Researcher: The target is a TetR family transcriptional regulator from Actinomycetes: MSSTTRDRILDALEGVLIERGPSAVTLESVAAAAGVSKGGLLYHFPSKGAMMTGLVRRLAERAEQEFAAARDSPEGVARFFLRTSVPGTVAEAELYWSVIAALRSKEGVPPEAAELIGRMFEQWSRLLHEELGDPVLAETIRLVGDGLYLSAIAGLPQPDPRLLERVLDRLTARADAARSSGGAGDGSEGAWA
The starting minibinder is: SDREELDRLIERLMRAEKRLEERGGEEDEREVRETMREILEVHKRSPSISIREYLMFVLFLML

A model of the two together, with the target as the first chain:
């Protein structure tokens, strides 16, 4: 909706990344693509690393908005998280394996971006805890979702699809029950029996 | 669905990148760029696709 000069610069950065690749990203090339002076760009981003971090920060801000919307939806955060943690295709796994490798290498994203990425993943834990009230259930769901996603990208053996469906059904039934209690179920020992 | 559209676009991207690597050419380069643009647009508009995947795609563009 709102378009700021910062957003115009970040959109231009996305364009340069798509059209010419990451090696073409400079303060000069992005300023030109955004239609701003180098000084105007420097006011917002003093370096290439700052621009790259800026894209990650914009995603983190959008994630907050999406998590708020998910809290208010009939589906809820737990169902959204589990549904989106099951990868769709082999091609997707192949594409993002290179990202995992890059994050582990010296050629990964800037340290400030890595910290933002860590905080984005921590937000899933916070949202699950807020929605469910039961910290053991929240962490179980987070670990299952993370495990499914990361194991698929890593090419590890996937569970039997029918058993996985039953696991997810059981977890979402527990999550639904916790949501219906209005948080009254937090600390219930029976939730995991 | 947006999930199905994203899956189709990712497969298209992988095939186009393979062709570009094997033979090069303006048509294959254009298809890669256009497909990347379409994928980015799906992420920007879709509330049903996890921000985690959007992040992964943005990081992929940075490689």
How does it sit?

Modeller: All structures and binding changes here come from computation, with no laboratory measurement. The binder's third helix lies against a largely hydrophobic target surface that includes Leu59, Val99 and Ile117. Its first helix meets the target near Glu92, and its second forms salt bridges with target Asp11, Glu14 and Glu19.

Researcher: What does the replacement I49D do?

Modeller: Computed binding goes down sharply. Binder Ile49, in a loop, only grazes target Glu66. Aspartate might be repelled there, but the model cannot place this candidate reliably, so the cause is uncertain.

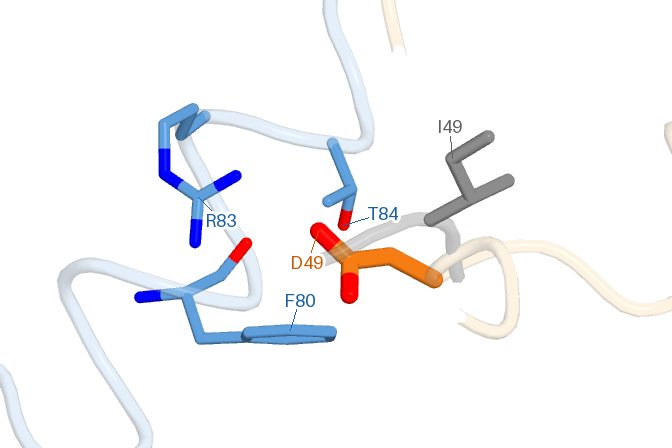
I49D overlaid on the earlier pose near target Phe80, Arg83 and Thr84, with the old side chain gray, the new orange and target residues blue. Here and below, any dashes link polar atoms that lie close in one sampled model; only those that persist from model to model count as bonds in the text.

Researcher: And S46V/Y54F/L55Q/M62V?

Modeller: It is predicted to be very damaging, again with no dependable pose. Binder Ser46 is a peripheral loop residue, while Tyr54, Leu55 and Met62 form part of the third helix's binding face. Putting polar glutamine against target Leu59, Ile117 and Met120 is a plausible cost, though no replacement is isolated.

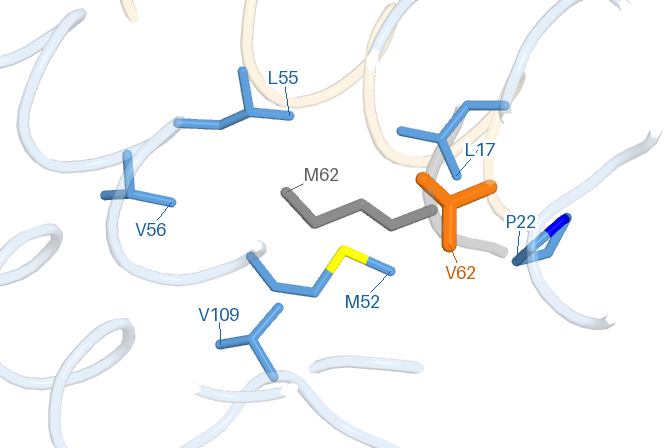
M62V overlaid on the earlier pose near target Met52, Leu55 and Val56.

Researcher: How does I10F/I51V fare?

Modeller: It comes out ahead in the prediction and becomes the current lead. In the first helix, binder Phe10 trades target Ala91 for Leu95 and Tyr96, which plausibly suit an aromatic ring. In the third, Val51 keeps isoleucine's contacts, adding target Leu59 and a backbone hydrogen bond with Glu66. Either could be responsible.

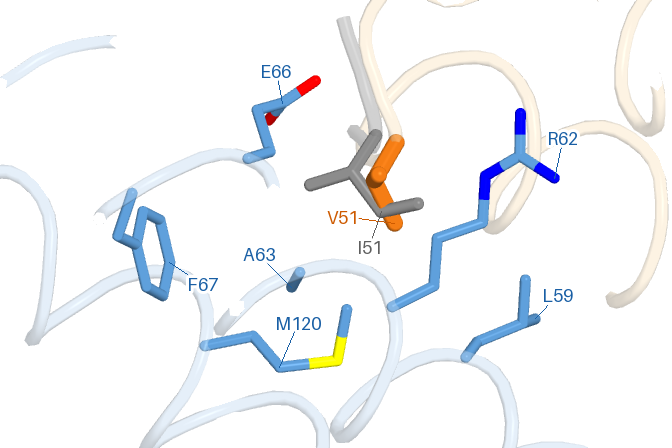
I51V beside target Leu59, Arg62, Ala63 and Glu66.

Researcher: What about E53S?

Modeller: It is expected to help, and joins the current lead. Binder Glu53, in the third helix, sits near the like charge of target Glu92. Serine hydrogen-bonds to target Tyr96 instead. That bond and relief from repulsion probably outweigh the lost salt bridge between binder Arg52 and target Asp146.

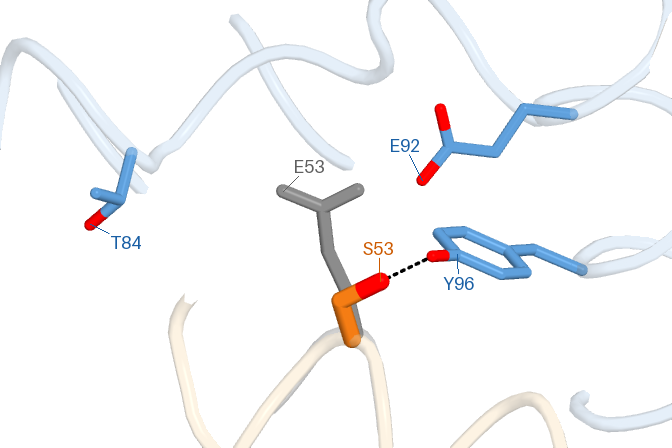
E53S beside target Thr84, Glu92 and Tyr96.

Researcher: And R33V/H43Q, in the second helix?

Modeller: That candidate is much less likely to bind, by the model. Binder Val33 gives up arginine's salt bridge with target Glu19 and its contact with Ile18. Binder Gln43 loses histidine's backbone hydrogen bond with target Arg62. Both losses may contribute.

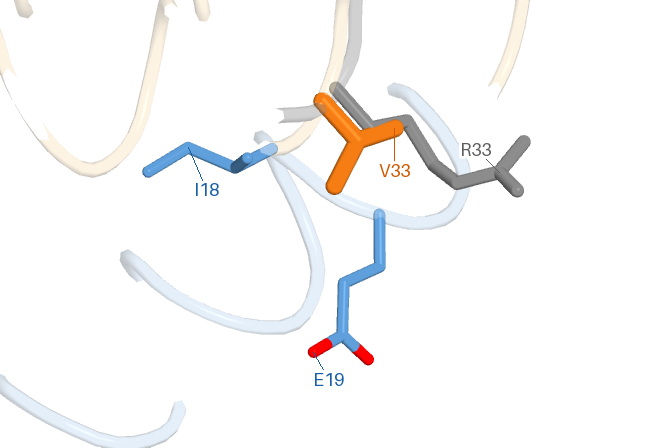
R33V beside target Ile18 and Glu19.

Researcher: What happens with L20Y?

Modeller: Computed binding holds level, so the current lead stays. Neither side chain at this first-helix position makes lasting target contact. Binder Arg33 swaps its salt bridge with target Glu19 for a hydrogen bond to the Ile18 backbone, suggesting that the bridge is replaceable.

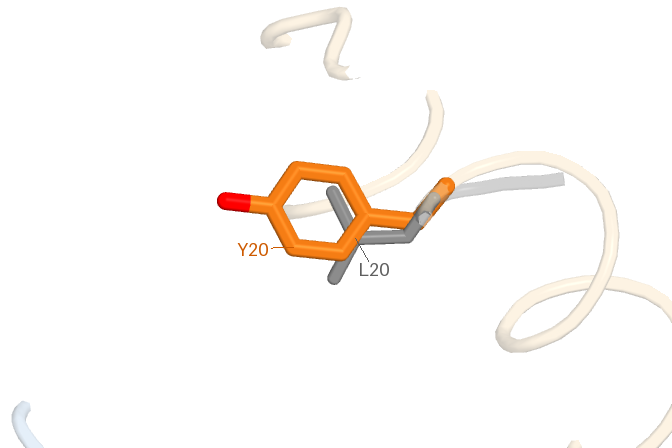
L20Y, with no target residue near enough to draw.

Researcher: And K18R, in the same helix?

Modeller: It is predicted to be tolerated, without gain, and is not kept. Binder Lys18 has no stable target partner, and arginine only brushes target Glu94, probably too lightly to matter.

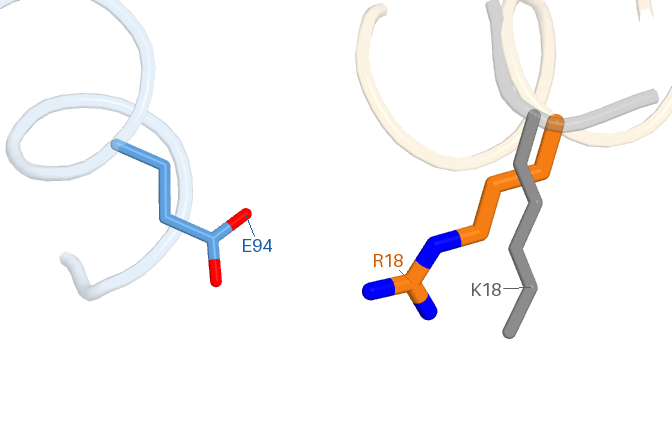
K18R beside target Glu94.

Researcher: What about H43F?

Modeller: The prediction is essentially unchanged, and histidine stays. Binder Phe43 preserves the backbone hydrogen bond with target Arg62, so that bond apparently does not need histidine's polar ring.

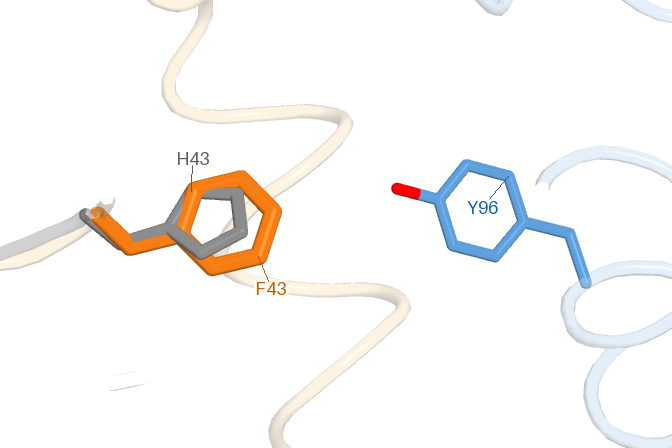
H43F beside target Tyr96.

Researcher: And H43N/M56Y?

Modeller: This pair is expected to hurt badly. Binder Asn43, like glutamine, loses the bond with target Arg62. In the third helix, Tyr56 keeps methionine's contacts with target Tyr96 and Val99 and also reaches Ile100, Tyr149 and Ile153. The lost bond or crowding by the ring could outweigh that extra contact.

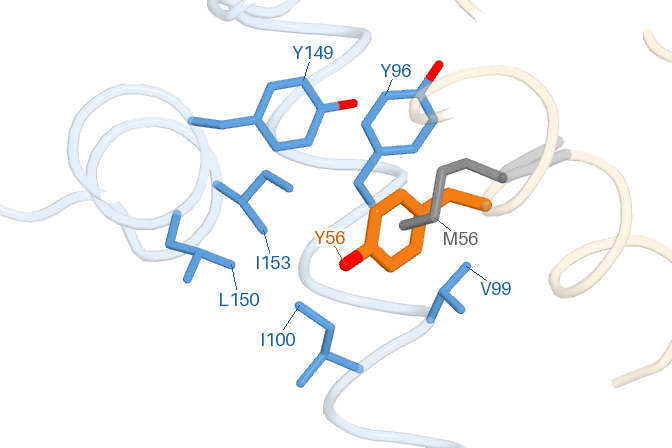
M56Y among target Tyr96, Val99, Ile100, Tyr149 and Ile153.

Researcher: How does L55V/L63T do?

Modeller: It comes out level in the prediction and is not adopted. Binder Val55 still reaches target Leu59, Ile117 and Met120, so a smaller hydrophobic residue seems sufficient. At the binder's tip, Thr63 retains target Ala102 but lets go of Ser98 and Val99.

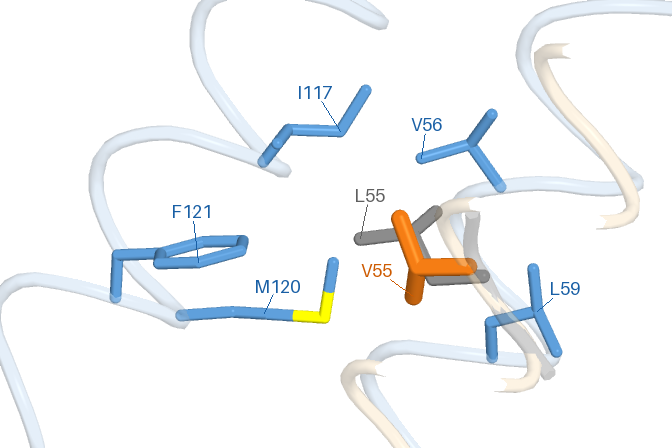
L55V among target Leu59, Ile117 and Met120.

Researcher: What about R33P/L40N/L55F/M62Q?

Modeller: Computed binding goes down. Binder Pro33 loses the salt bridge with target Glu19 and may disturb the second helix. Nearby, Asn40 replaces leucine's packing against target Glu14 with a hydrogen bond. Phe55 extends to target Val56 and Leu116, while polar Gln62 sits by hydrophobic target Leu17, Met52 and Pro110. The cost cannot be assigned to one replacement.

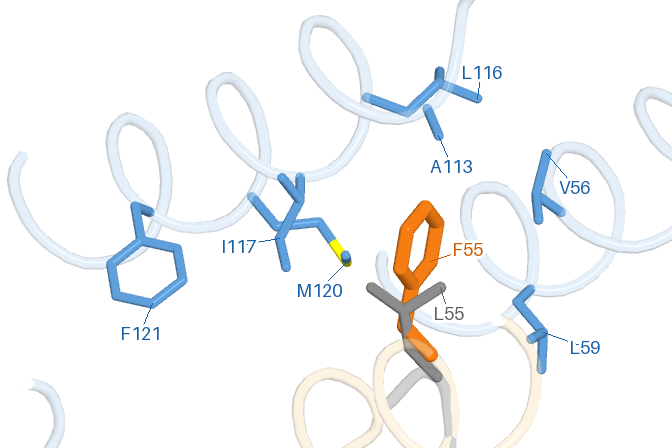
L55F among target Val56, Leu59, Leu116, Ile117 and Met120.

Researcher: And F60S, in the third helix?

Modeller: It is predicted to be neutral, leaving the current lead in place. Binder Ser60 touches target Leu95 as phenylalanine does, so the ring appears to add little.

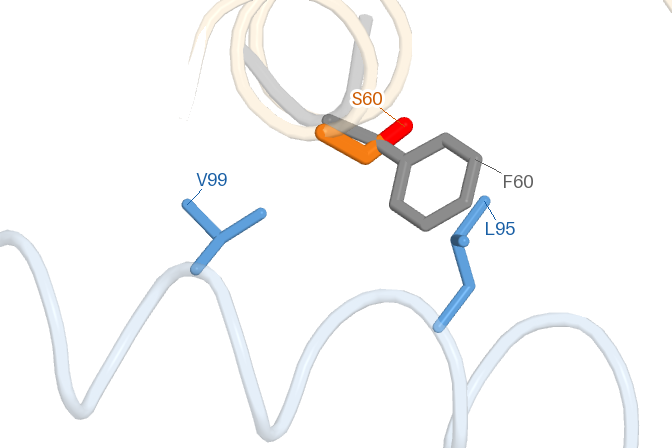
F60S beside target Leu95 and Val99.

Researcher: What does L40Y/V51A/S53D/M62L do?

Modeller: It falls far behind in the prediction. Binder Ala51 loses valine's contacts with target Leu59 and Arg62, and Asp53 restores negative charge beside target Glu92. Tyr40 hydrogen-bonds to target Glu14, while binder Lys44 loses its salt bridge there. Leu62 keeps methionine's partners and adds target Leu17. Repulsion fits the Glu53 result, but may not be the whole cause.

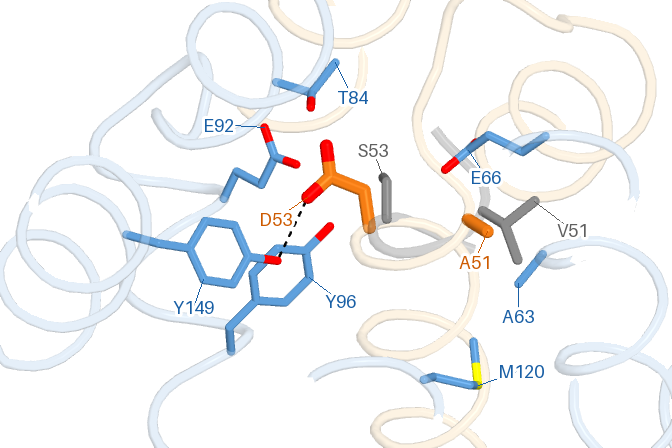
V51A and S53D near target Ala63, Glu66, Glu92, Tyr96 and Tyr149.

Researcher: And G25Y/M36K/E38K/R52Y?

Modeller: The set is predicted to be advantageous and becomes the current lead. In the third helix, binder Arg52 hydrogen-bonds to target Thr84 and touches Phe121. Tyr52 instead nestles among target Tyr96, Ile117, Met120, Phe121 and Tyr149, hydrogen-bonding to the last. That aromatic, hydrophobic pocket plausibly suits tyrosine, though its effect is not isolated. Binder Lys36 keeps methionine's contact with target Ile18, and positions 25 and 38 stay clear of the target.

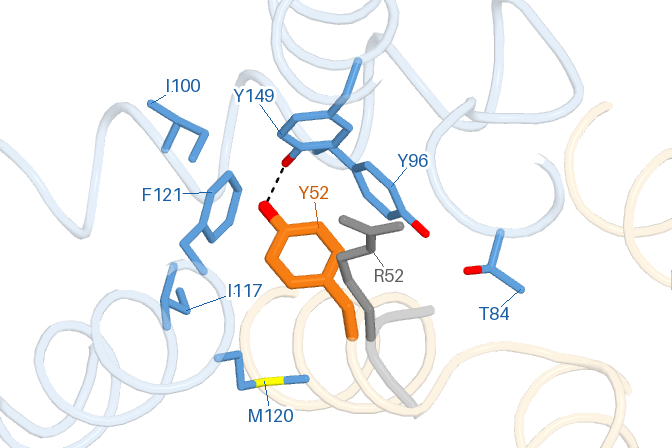
R52Y among target Thr84, Tyr96, Ile117, Met120, Phe121 and Tyr149.

Researcher: What about F57L, in the third helix?

Modeller: It is expected to hurt. Binder Phe57 only skims target Leu95, and leucine only skims Tyr96, so the contacts do not explain the drop.

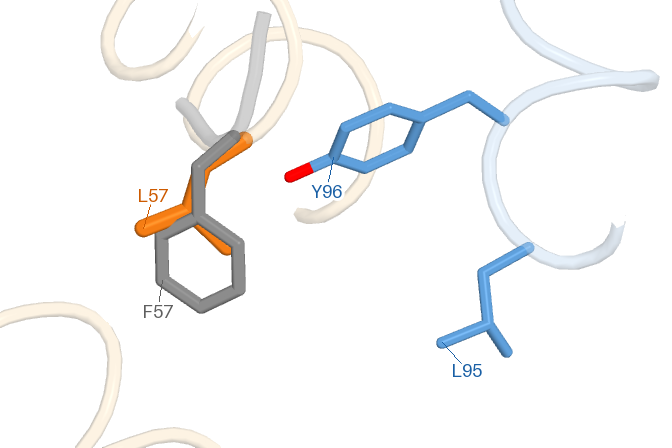
F57L beside target Leu95 and Tyr96.

Researcher: And L61F, further along?

Modeller: Computed binding drops steeply. Binder Phe61 meets target Leu17 and Ile18 just as leucine does, but contacts shift elsewhere, with binder Phe10 leaving target Leu95 and Val51 leaving Met120. The larger ring may push the binder out of position.

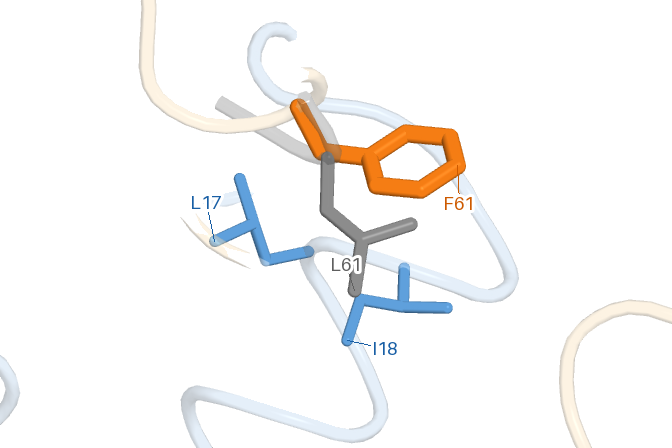
L61F beside target Leu17 and Ile18.

Researcher: How does L13A/L59Y fare?

Modeller: It is far less likely to bind, by the model, which finds no trustworthy pose. Binder Leu13, in the first helix, lightly touches target Leu95. Binder Leu59, in the third, fits among target Val99, Leu103, Val109 and Ala113. Tyrosine may be too bulky there, or alanine may weaken the binder's fold.

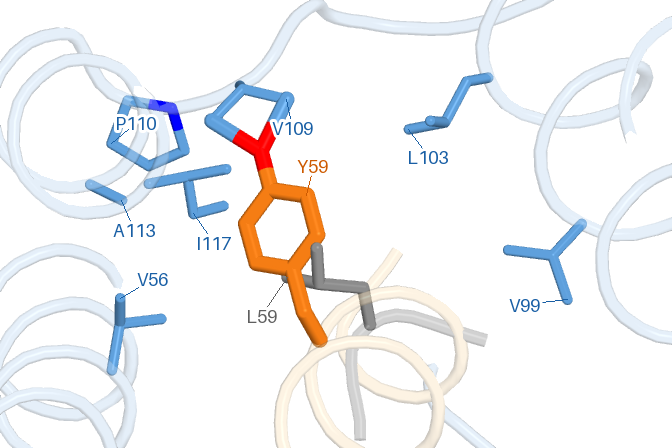
L59Y overlaid on the earlier pose among target Val99, Leu103, Val109 and Ala113.

Researcher: Which design is best overall?

Modeller: The one carrying I10F/G25Y/M36K/E38K/I51V/R52Y/E53S. Its predicted binding is far better than the start's, with a confidently modelled interface: SDREELDRLFERLMRAEKRLEERGYEEDEREVRETKRKILEVHKRSPSISVYSYLMFVLFLML

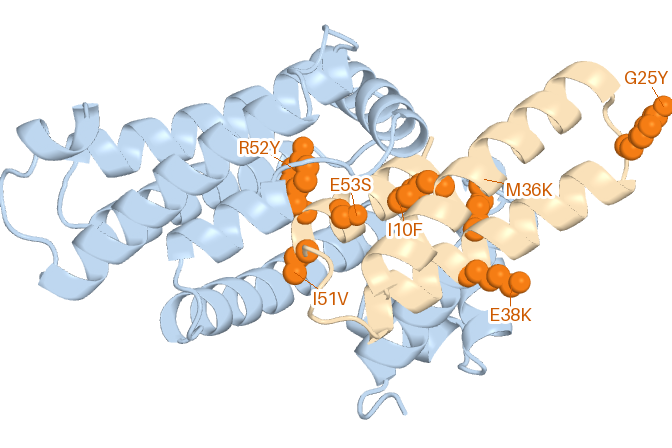
The final complex, with the target pale blue, the binder pale orange and side chains that differ from the start as orange spheres.

Researcher: What does this target want from a binder?

Modeller: The predictions favor a well-fitted, mostly hydrophobic third helix. That means binder Val51 against target Leu59 and Ala63, Tyr52 in the pocket by target Phe121 and Tyr149, and small, neutral Ser53 beside target Glu92. They also favor leucine or valine at binder position 55, retaining Met56, Phe57, Leu59 and Met62, and leucine over phenylalanine at 61.

Around that helix, the favored design has binder Phe10 by target Leu95, positive side chains facing target Asp11, Glu14 and Glu19, and a ring at binder position 43, which accompanies the backbone bond with target Arg62.

The predictions argue against aspartate at binder position 49 and negative charge at 53. Less certainly, because other replacements come with them, they disfavor glutamine at 55 or 62 and tyrosine at 56 or 59. Extra contact alone does not ensure better predicted binding.